# Antibody Fv variants against killer cell lectin-like receptor subfamily F member 2

The target is the C-type lectin domain of human killer cell lectin-like receptor subfamily F member 2.

Target sequence: NEGKCYWFSTSFKTWKESQRDCTQLQAHLLVIQNLDELEFIQNSLKPGHFGWIGLYVTFQGNLWMWIDEHFLVPELFSVIGPTDDRSCAVITGNWVYSEDCSSTFKGICQ

Starting Fv, numbered sequentially along each chain: VH: EVQLVQSGAEVKKPGSSVKVSCKASGGTFSNYAYSWVRQAPGQGLEWMGAISPIIDTANYAQKFQGRVTITADESTSTAYMELSSLRSEDTAVYYCARGRFVGYQLDYWGQGTLVTVSS VL: NFMLTQPHSVSESPGKTVTISCTRSSGSIGDDLVQWYQQRPGSAPTTVIYEFSKRFSGVPDRFSGSIDSSSNSASLTISGLKTEDEADYYCQSYDSDENTLIFGGGTKLTVL

The two are predicted to dock like this:
């Protein structure tokens, strides 16, 4: 909506399953490119509302990567929690958290 | 192994305060949120609030807003719950429980701390 | 704001199967994850089921969890009942609008 649309998926799924669901709707898990987008998305989230975004730790270690193959830049945000090869990101209105990719959350598609 | 060990039982007078501790071991303290849940005699479980120590932020159930303070000390891996203006209906077992940052899915529980409020 | 309603008590014989319900009063049961806790008399609660249906470490596979959108409820099913299963069972969900945990009232399981 308003030139950039996103929505929550309908069910709790692992990170990979959520990405697959978004892809089936001709979308993808949310990718945040700059501070203005970050602020818009977080201001749109009510307290207690959260979901998978398209950010994960690369196979080789401890770097956060977006699904569009860019690395997370430090000035955008720091992810709260552990950084290992099983880590995927969940966004809330104030913070972005690390969660085990096999955990289940609703995904945010765009 | 993950363990949450709480401070011992307390007997308190109405109007006073109690502070219960919960020391975590067997994991990385700062990777979790810590909830406090109470259970009055013969009653069910009631969530009071939680703290995420790494960001030093607590959320409280509306019922306890203004009377409860939840804090954490990363250096000792200990969470605390302080309940003020105690009343007889605050007599309960107080549990700490470890959870995820988002949604506070609880995995491990402390042994409980009985707080008795009597005159 | 929603409530989770459980039966006050259930009973069943050893070896049988029991199902404990947890009905959500408003919104959909699938909107927020459901956990189940076991509390034996005199003991702290322990986690049995998380994320609707996943068993916590060390929990026997005779414990299972499910949800049903038509009755707007979650269920804990215990098959092959043993006397050691006698306990109070609590369902729990998350109120995303209030950022709080909601517990059901608890169900006392008696194994006779």
């Amino acid at each position: 909506n308003e030139g950039k649309c996103y929505w929550f998926s309908t069910s709790f799924k692992t990170w990979k399953e959520s990405q697959r669901d978004c892809t089936q709707l001709q979308a993808h898990l949310l990718v945040i490119q700059n501070l203005d987008e970050l602020e818009f998305i977080q201001n749109s989230l009510k307290p207690g509302h959260f979901g998978w975004i398209g950010l994960y730790v690369t196979f080789q270690g401890n770097l956060w990567m977006w699904i569009d193959e860019h690395f997370l830049v430090p000035e955008l945000f720091s992810v709260i929690g552990p950084t290992d090869d099983r880590s995927c990101a969940v966004i809330t209105g104030n913070w972005v958290y690390s969660e085990d990719c096999s955990s289940t959350f609703k995904g945010i598609c765009q | 192994e993950v363990q949450l060990v709480q401070s011992g039982a307390e007997v308190k007078k109405p109007g006073s305060s109690v502070k219960v501790s919960c020391k975590a071991s067997g994991g990385t303290f700062s990777n979790y949120a810590y909830s406090w849940v109470r259970q009055a005699p013969g009653q069910g479980l009631e969530w009071m609030g939680a703290i995420s120590p790494i960001i030093d932020t607590a959320n409280y159930a509306q019922k306890f807003q203004g009377r409860v303070t939840i804090t954490a000390d990363e250096s000792t891996s200990t969470a605390y719950m302080e309940l003020s203006s105690l009343r007889s209906e605050d007599t309960a077992v107080y549990y700490c429980a470890r959870g995820r940052f988002v949604g506070y899915q609880l995995d491990y529980w402390g042994q409980g701390t009985l707080v008795t409020v009597s005159s | 704001n929603f409530m989770l309603t459980q039966p006050h008590s259930v009973s069943e014989s050893p070896g049988k199967t029991v199902t404990i319900s947890c009905t959500r009063s408003s919104g959909s049961i699938g909107d927020d994850l459901v956990q189940w806790y076991q509390q034996r008399p005199g003991s702290a609660p322990t986690t049995v089921i998380y994320e609707f249906s996943k068993r916590f470490s060390g929990v026997p596979d005779r414990f299972s969890g499910s949800i049903d959108s038509s009755s707007n409820s979650a269920s804990l099913t215990i098959s092959g009942l043993k006397t050691e299963d006698e306990a109070d069972y609590y369902c729990q969900s998350y109120d995303s609008d209030e950022n709080t945990l909601i517990f059901g009232g608890g169900t006392k399981l008696t194994v006779l």

All structures and binding effects here come from computation, not measurement.

## Design 1: heavy I54W

Heavy I54, in CDR-H2, rests against target I80. Mutation: heavy I54W | predicted binding: weakened relative to the parent sequence, here the starting Fv.

No reliable pose emerges, but an indole may be too bulky for the space beside target I80. The isoleucine stays.

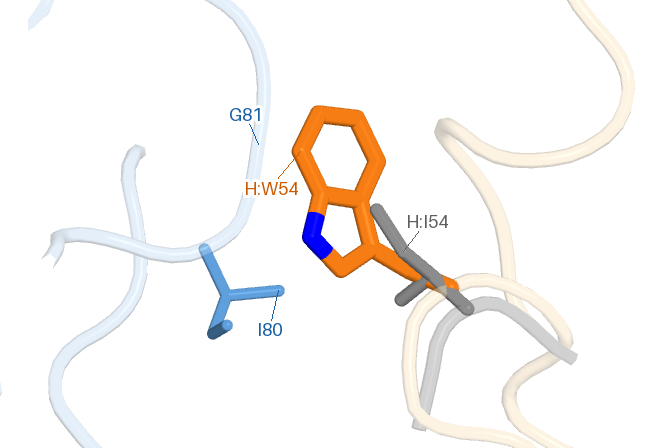
Heavy I54W near target I80 and G81, with the old side chain gray, the new one orange and target residues blue. Dashes in these pictures mark polar contacts in a single prediction; only those that persist from model to model count as bonds in the text.

## Design 2: heavy N31M, light K54F/Y94I

Heavy N31 contacts target P82, light K54 hydrogen-bonds to the backbone of target S102, and light Y94 lies against target G48 and F50. After these mutations, the Fv is predicted to hold the target far more loosely than the parent sequence does.

Its placement is uncertain. Phenylalanine cannot supply lysine's side-chain hydrogen bond, though any of the three changes could contribute. None is kept.

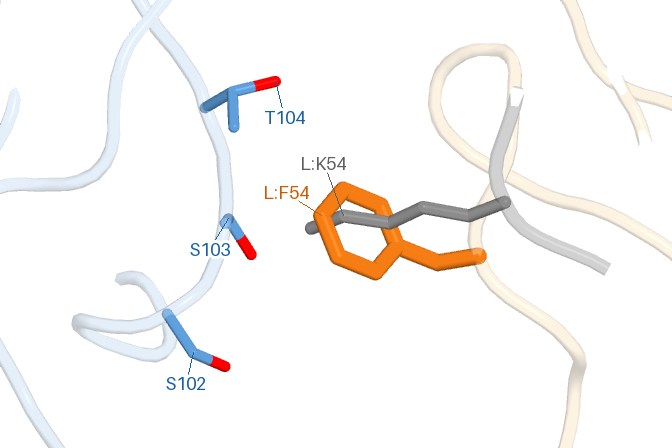
Light K54F beside target S102, S103 and T104.

## Design 3: heavy V102L, light N99D

Heavy V102, in CDR-H3, sits among target F50, Y97 and F105, while light N99 grazes target G48. Following these mutations, the Fv is expected to bind about as strongly as before.

Leucine keeps the aromatic contacts and reaches target V90 and T92, and light D99 stays peripheral. Heavy R100 meets target F105, but packing is lost between heavy I55 and target I80, and between light E51 and target T104. Gains and losses may cancel, and the parent sequence stands.

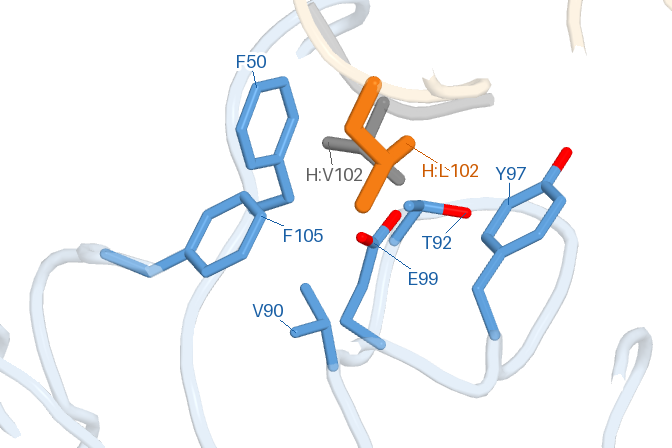
Heavy V102L among target F50, V90, T92, Y97, E99 and F105.

## Design 4: heavy I55Y, light Y94L/D97T

Heavy I55 contacts target I80 and W95, light Y94 covers target G48 and F50, and light D97 skims target P47 and H49. The computed call for this combination is binding greatly weakened relative to the parent sequence.

There is no dependable pose. Tyrosine might crowd the patch at target W95, but its effect cannot be separated from the CDR-L3 changes. The set is dropped.

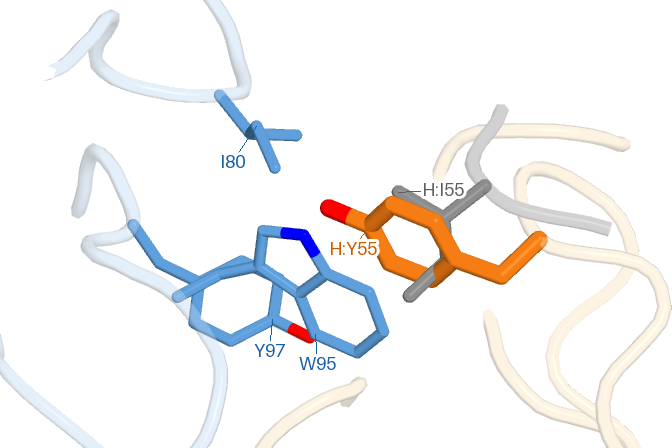
Heavy I55Y near target I80, W95 and Y97.

## Design 5: heavy F101L

Heavy F101, in CDR-H3, touches target I80 and Y97. After heavy F101L, the modelled Fv holds the target slightly more tightly than the parent sequence does.

Leucine retains only target Y97, and heavy I55 also loses target I80, while heavy V102 gains target T92. A smaller side chain may let the loop settle better, although the contacts do not clearly explain the gain. This becomes the parent sequence.

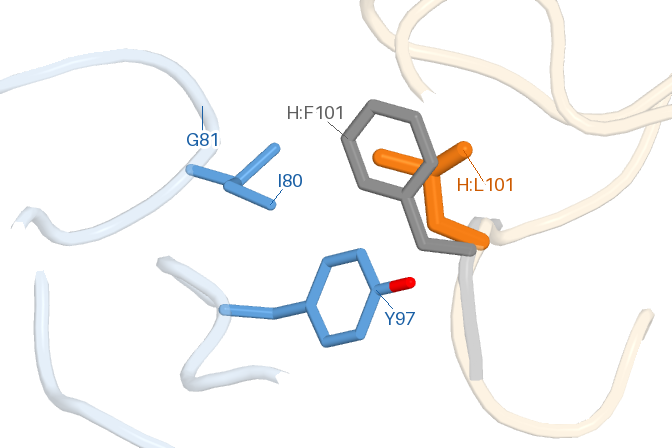
Heavy F101L with target I80, G81 and Y97.

## Design 6: light E51L/Y94L

Light E51, in CDR-L2, lies against target T104 and hydrogen-bonds to both its backbone and side chain. Light Y94 contacts target G48 and F50. Following light E51L/Y94L, the Fv is predicted to bind far more weakly.

The complex is poorly defined. Leucine cannot replace the glutamate's hydrogen bonds, a plausible cost that this pair does not isolate. The parent sequence is retained.

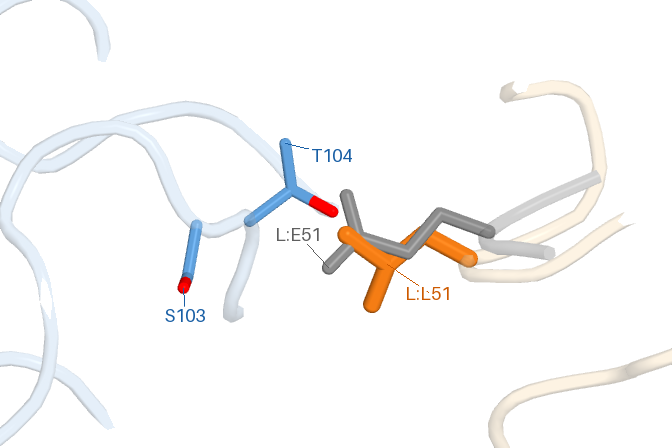
Light E51L beside target S103 and T104.

## Design 7: heavy V102W, light E51L

Heavy V102 nestles among target F50, T92, Y97 and F105, and light E51 bonds to target T104. Mutations: heavy V102W, light E51L | predicted binding: greatly weakened relative to the parent sequence.

No trustworthy pose results. Tryptophan may overfill a site that accepts valine or leucine, but losing the light E51 carboxylate could be enough alone. Neither change is kept.

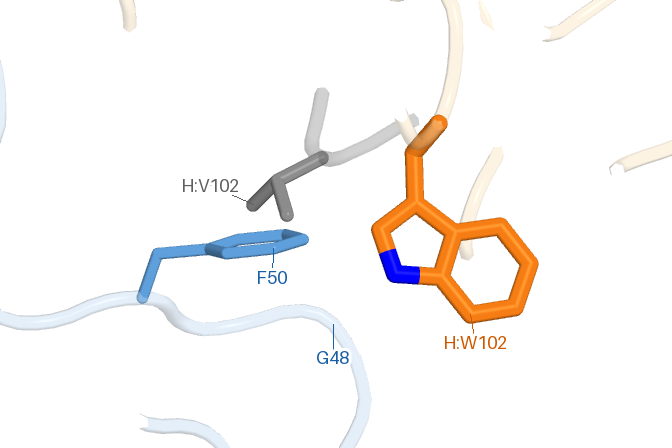
Heavy V102W near target G48 and F50, with the old binder laid onto the new pose.

## Design 8: heavy I54L/V102Q, light D31F

Heavy I54 touches target I80, heavy V102 occupies the target's aromatic cluster, and light D31 makes a backbone hydrogen bond with target K106. After these mutations, the Fv is expected to hold on far more loosely than the parent sequence does.

New contacts cannot be assigned reliably. A polar amide among aromatic rings probably pays to shed its water, though the other mutations may matter too. All three are dropped.

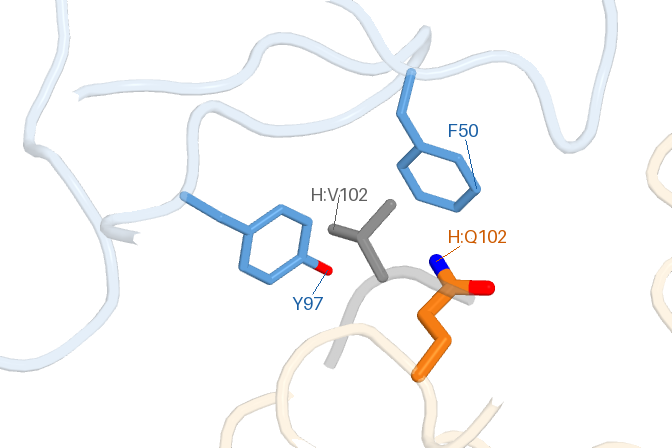
Heavy V102Q near target F50 and Y97, with the old binder superimposed on the new pose.

## Design 9: light E51Y

Light E51 hydrogen-bonds to the backbone and hydroxyl of target T104. Following light E51Y, the Fv binds far more weakly in the prediction.

The pose is uncertain, but this single change ties the loss to one position. A bulky phenol probably cannot reproduce the carboxylate's bonding geometry, which also fits both designs containing light E51L. The glutamate stays.

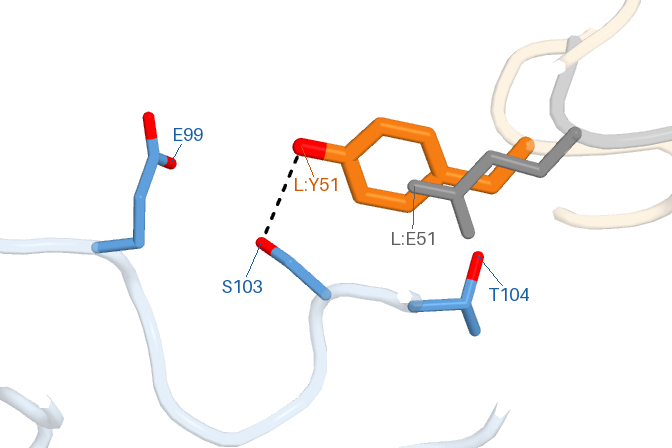
Light E51Y with target E99, S103 and T104.

## Design 10: heavy T57W, light K54Q

Heavy T57 has no consistent target partner, and light K54 bonds to the backbone of target S102. With both mutations, computed binding is slightly weakened relative to the parent sequence.

Neither new residue engages the target steadily. Heavy I55 regains target I80, and light S96 contacts and hydrogen-bonds to target H49. The lost lysine bond may outweigh these gains, though a cost from tryptophan is also possible. The pair is not kept.

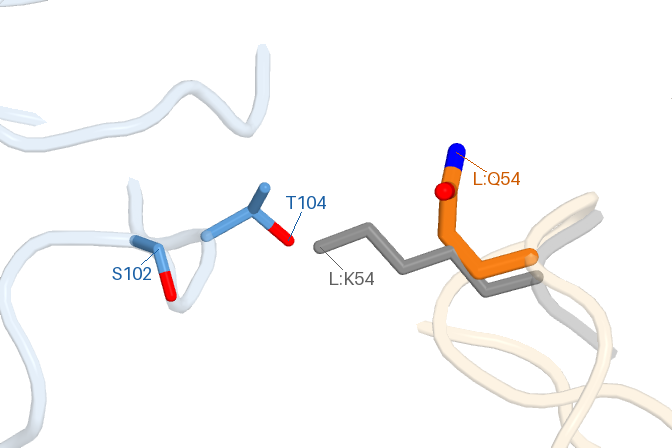
Light K54Q near target S102 and T104.

## Design 11: light N99R

Light N99, in CDR-L3, sits against target G48 in the current parent sequence. After light N99R, the Fv is predicted to hold the target far more loosely.

No convincing pose is found. Aspartate is tolerated here in design 3, so arginine's length or positive charge may suit this loop poorly, perhaps because it also carries target K46. The asparagine stays.

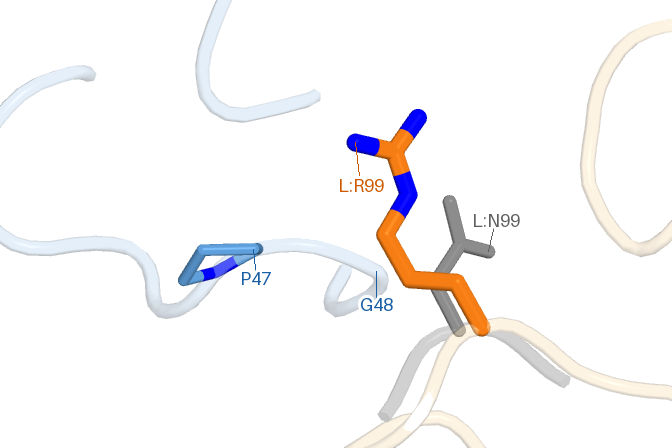
Light N99R beside target P47 and G48.

## Design 12: heavy I55V/T57E, light L33E

Heavy I55 touches target W95, heavy T57 lacks a stable contact, and light L33 leans on target F12. Mutations: heavy I55V/T57E, light L33E | predicted binding: greatly improved relative to the parent sequence.

Heavy V55 contacts target I80 and W95, and heavy E57 hydrogen-bonds to that tryptophan, presumably at its indole NH. Light E33 keeps target F12 while adding packing and a hydrogen bond at target T104. Heavy R100 and V102 both meet target E99, the valine also through a backbone hydrogen bond.

Adding polar bonds while preserving nonpolar packing likely explains the gain, though no single mutation can take the credit. All three enter the parent sequence.

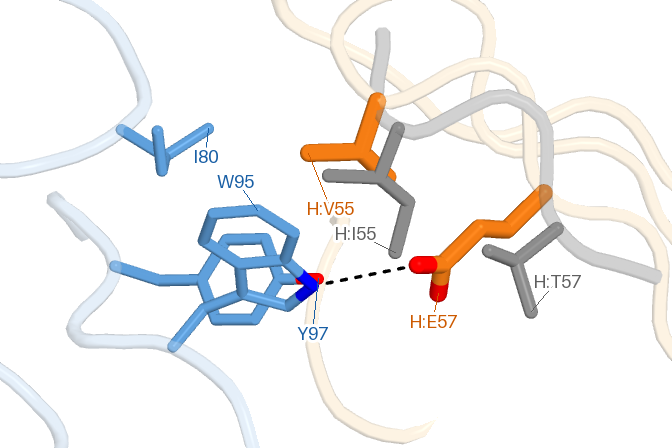
Heavy I55V/T57E with target I80, W95 and Y97.

## Design 13: heavy S52I, light Y94L

Heavy S52, in CDR-H2, makes no lasting target contact, while light Y94 rests on target G48 and F50. Following these mutations, the Fv is expected to bind slightly more strongly.

Heavy I52 reaches target Y97, light L94 keeps target F50, and light N99 gains target P47. Extra hydrophobic cover on the target tyrosine may help. Light Y94L is tolerated here, so the losses in designs 4 and 6 may reflect its companion mutations or the earlier background. Both changes are carried forward.

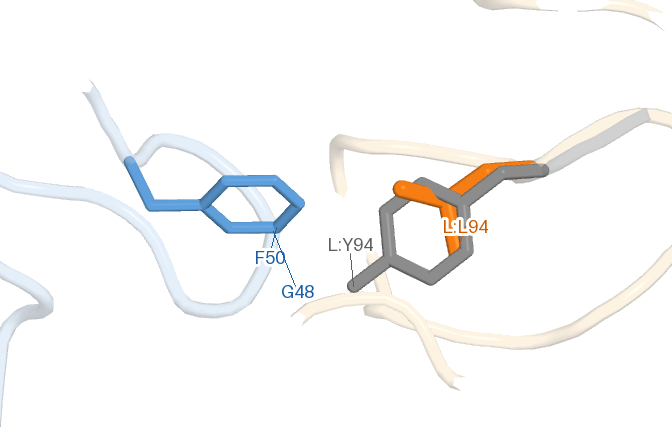
Light Y94L beside target G48 and F50.

## Design 14: heavy I52Y, light D32M/E98M

Heavy I52 contacts target Y97, while light D32 and E98 only brush target F12 and P47, respectively. The computed call for this set is binding greatly weakened relative to the parent sequence.

Heavy Y52 scarcely reaches target Y97, light M32 meets target F50, and light M98 has no regular partner. Heavy R100 bonds to target S103, and heavy Y104 gains target F50 and F105. However, heavy V102 loses target T92, light D31 its bond to target K106, and light E51 its packing on target S103. The rearranged interface may fit less well, but the contacts do not explain so large a loss. The set is dropped.

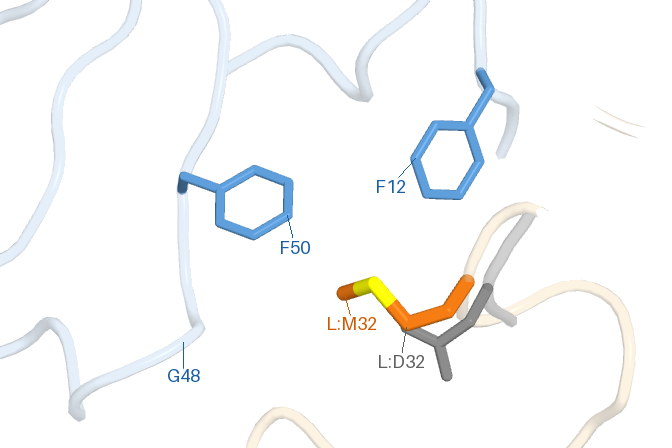
Light D32M with target F12, G48 and F50.

## Design 15: light G30L

Light G30, in CDR-L1, has only glancing contact with target F12. After light G30L, the modelled Fv holds on about as tightly as the parent sequence does.

Leucine merely skims target F12 and K106. A salt bridge forms between light D97 and target K46, while heavy R100 loses target E99, light D31 its bond to target K106, and light E51 its contact with target S103. These shifts may offset each other. The glycine stays.

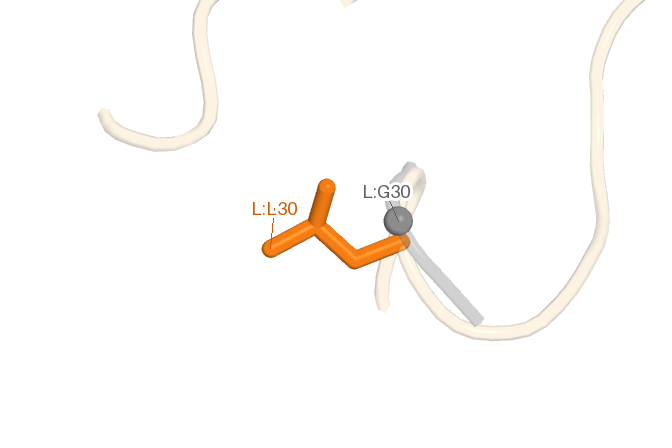
Light G30L, with no target residue close enough to be drawn.

## Design 16: heavy G103F

Heavy G103, in CDR-H3, lies just within reach of target F50. Following heavy G103F, the Fv is predicted to bind more weakly.

The new ring contacts target F12, F50 and F105. Heavy R100 trades packing on target E99 for a bond to target S103, heavy V102 loses target T92, and light E51 loses target S103. Glycine's small size or backbone freedom may be what seats the surrounding residues, and it is retained.

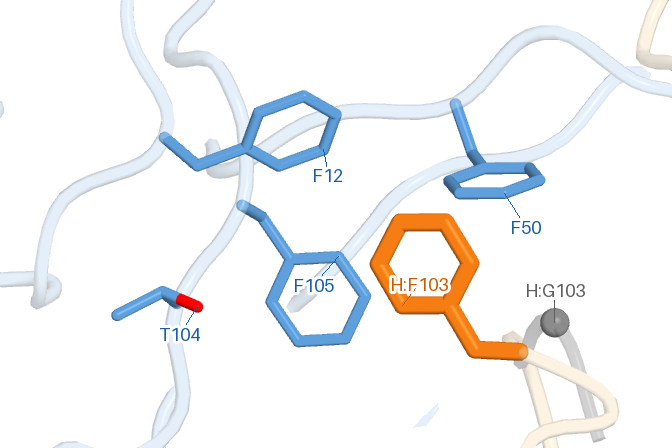
Heavy G103F among target F12, F50, T104 and F105.

## Design 17: heavy E57M/R100E, light E33F

Heavy E57 touches and bonds to target W95, heavy R100 lies along target E99 and F105, and light E33 contacts target F12 and bonds to target T104. Mutations: heavy E57M/R100E, light E33F | predicted binding: greatly weakened relative to the parent sequence.

The pose is unresolved. Two hydrogen-bonding carboxylates disappear, and heavy E100 could repel target E99, but these likely costs cannot be separated. None of the changes is kept.

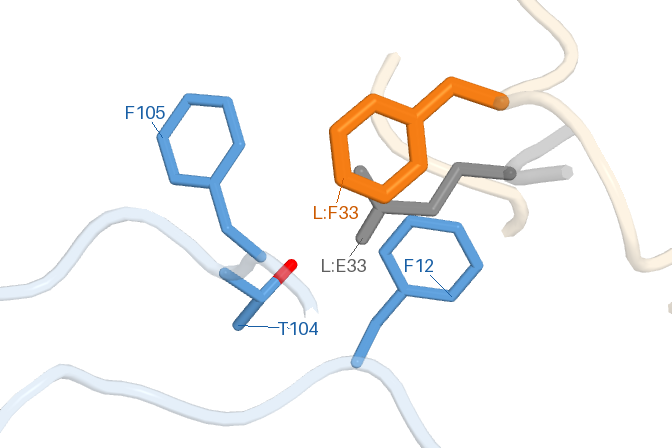
Light E33F near target F12, T104 and F105.

## Final design

Design 13 is the best overall, carrying heavy S52I/I55V/T57E/F101L and light L33E/Y94L. Its predicted binding is far better than that of the starting Fv, and its interface is modelled with confidence.

Final sequence: VH: EVQLVQSGAEVKKPGSSVKVSCKASGGTFSNYAYSWVRQAPGQGLEWMGAIIPIVDEANYAQKFQGRVTITADESTSTAYMELSSLRSEDTAVYYCARGRLVGYQLDYWGQGTLVTVSS VL: NFMLTQPHSVSESPGKTVTISCTRSSGSIGDDEVQWYQQRPGSAPTTVIYEFSKRFSGVPDRFSGSIDSSSNSASLTISGLKTEDEADYYCQSLDSDENTLIFGGGTKLTVL

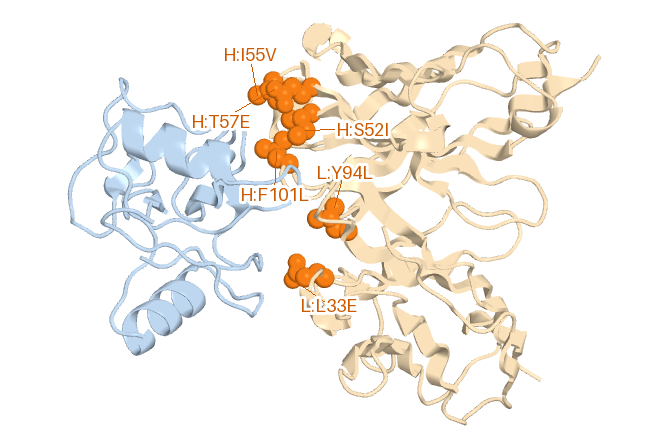
The whole final complex, with the target pale blue, the binder pale orange and side chains that differ from the start as orange spheres.

## What this target wants from a binder

The predictions favor aliphatic side chains against the target's hydrophobic surface. Heavy V102 sits centrally among target F50, V90, T92, Y97 and F105, and leucine appears tolerable there. Heavy I52 and L101 cover target Y97, heavy I54 and V55 share the patch at target I80 and W95, and light L94 meets target F50.

Around this core, they favor hydrogen-bonding side chains. The evidence is clearest for light E51 at target T104. Light E33 at the same threonine, heavy E57 at target W95 and light K54 at the backbone of target S102 have support only from combined mutations.

Added bulk at the interface is generally disfavored, even when it creates contacts. Heavy I54W, heavy G103F, light E51Y and light N99R each weaken predicted binding on their own. More tentatively, the predictions argue against a polar or very large residue at heavy 102, an acid at heavy 100, and nonpolar replacements for the hydrogen-bonding glutamates.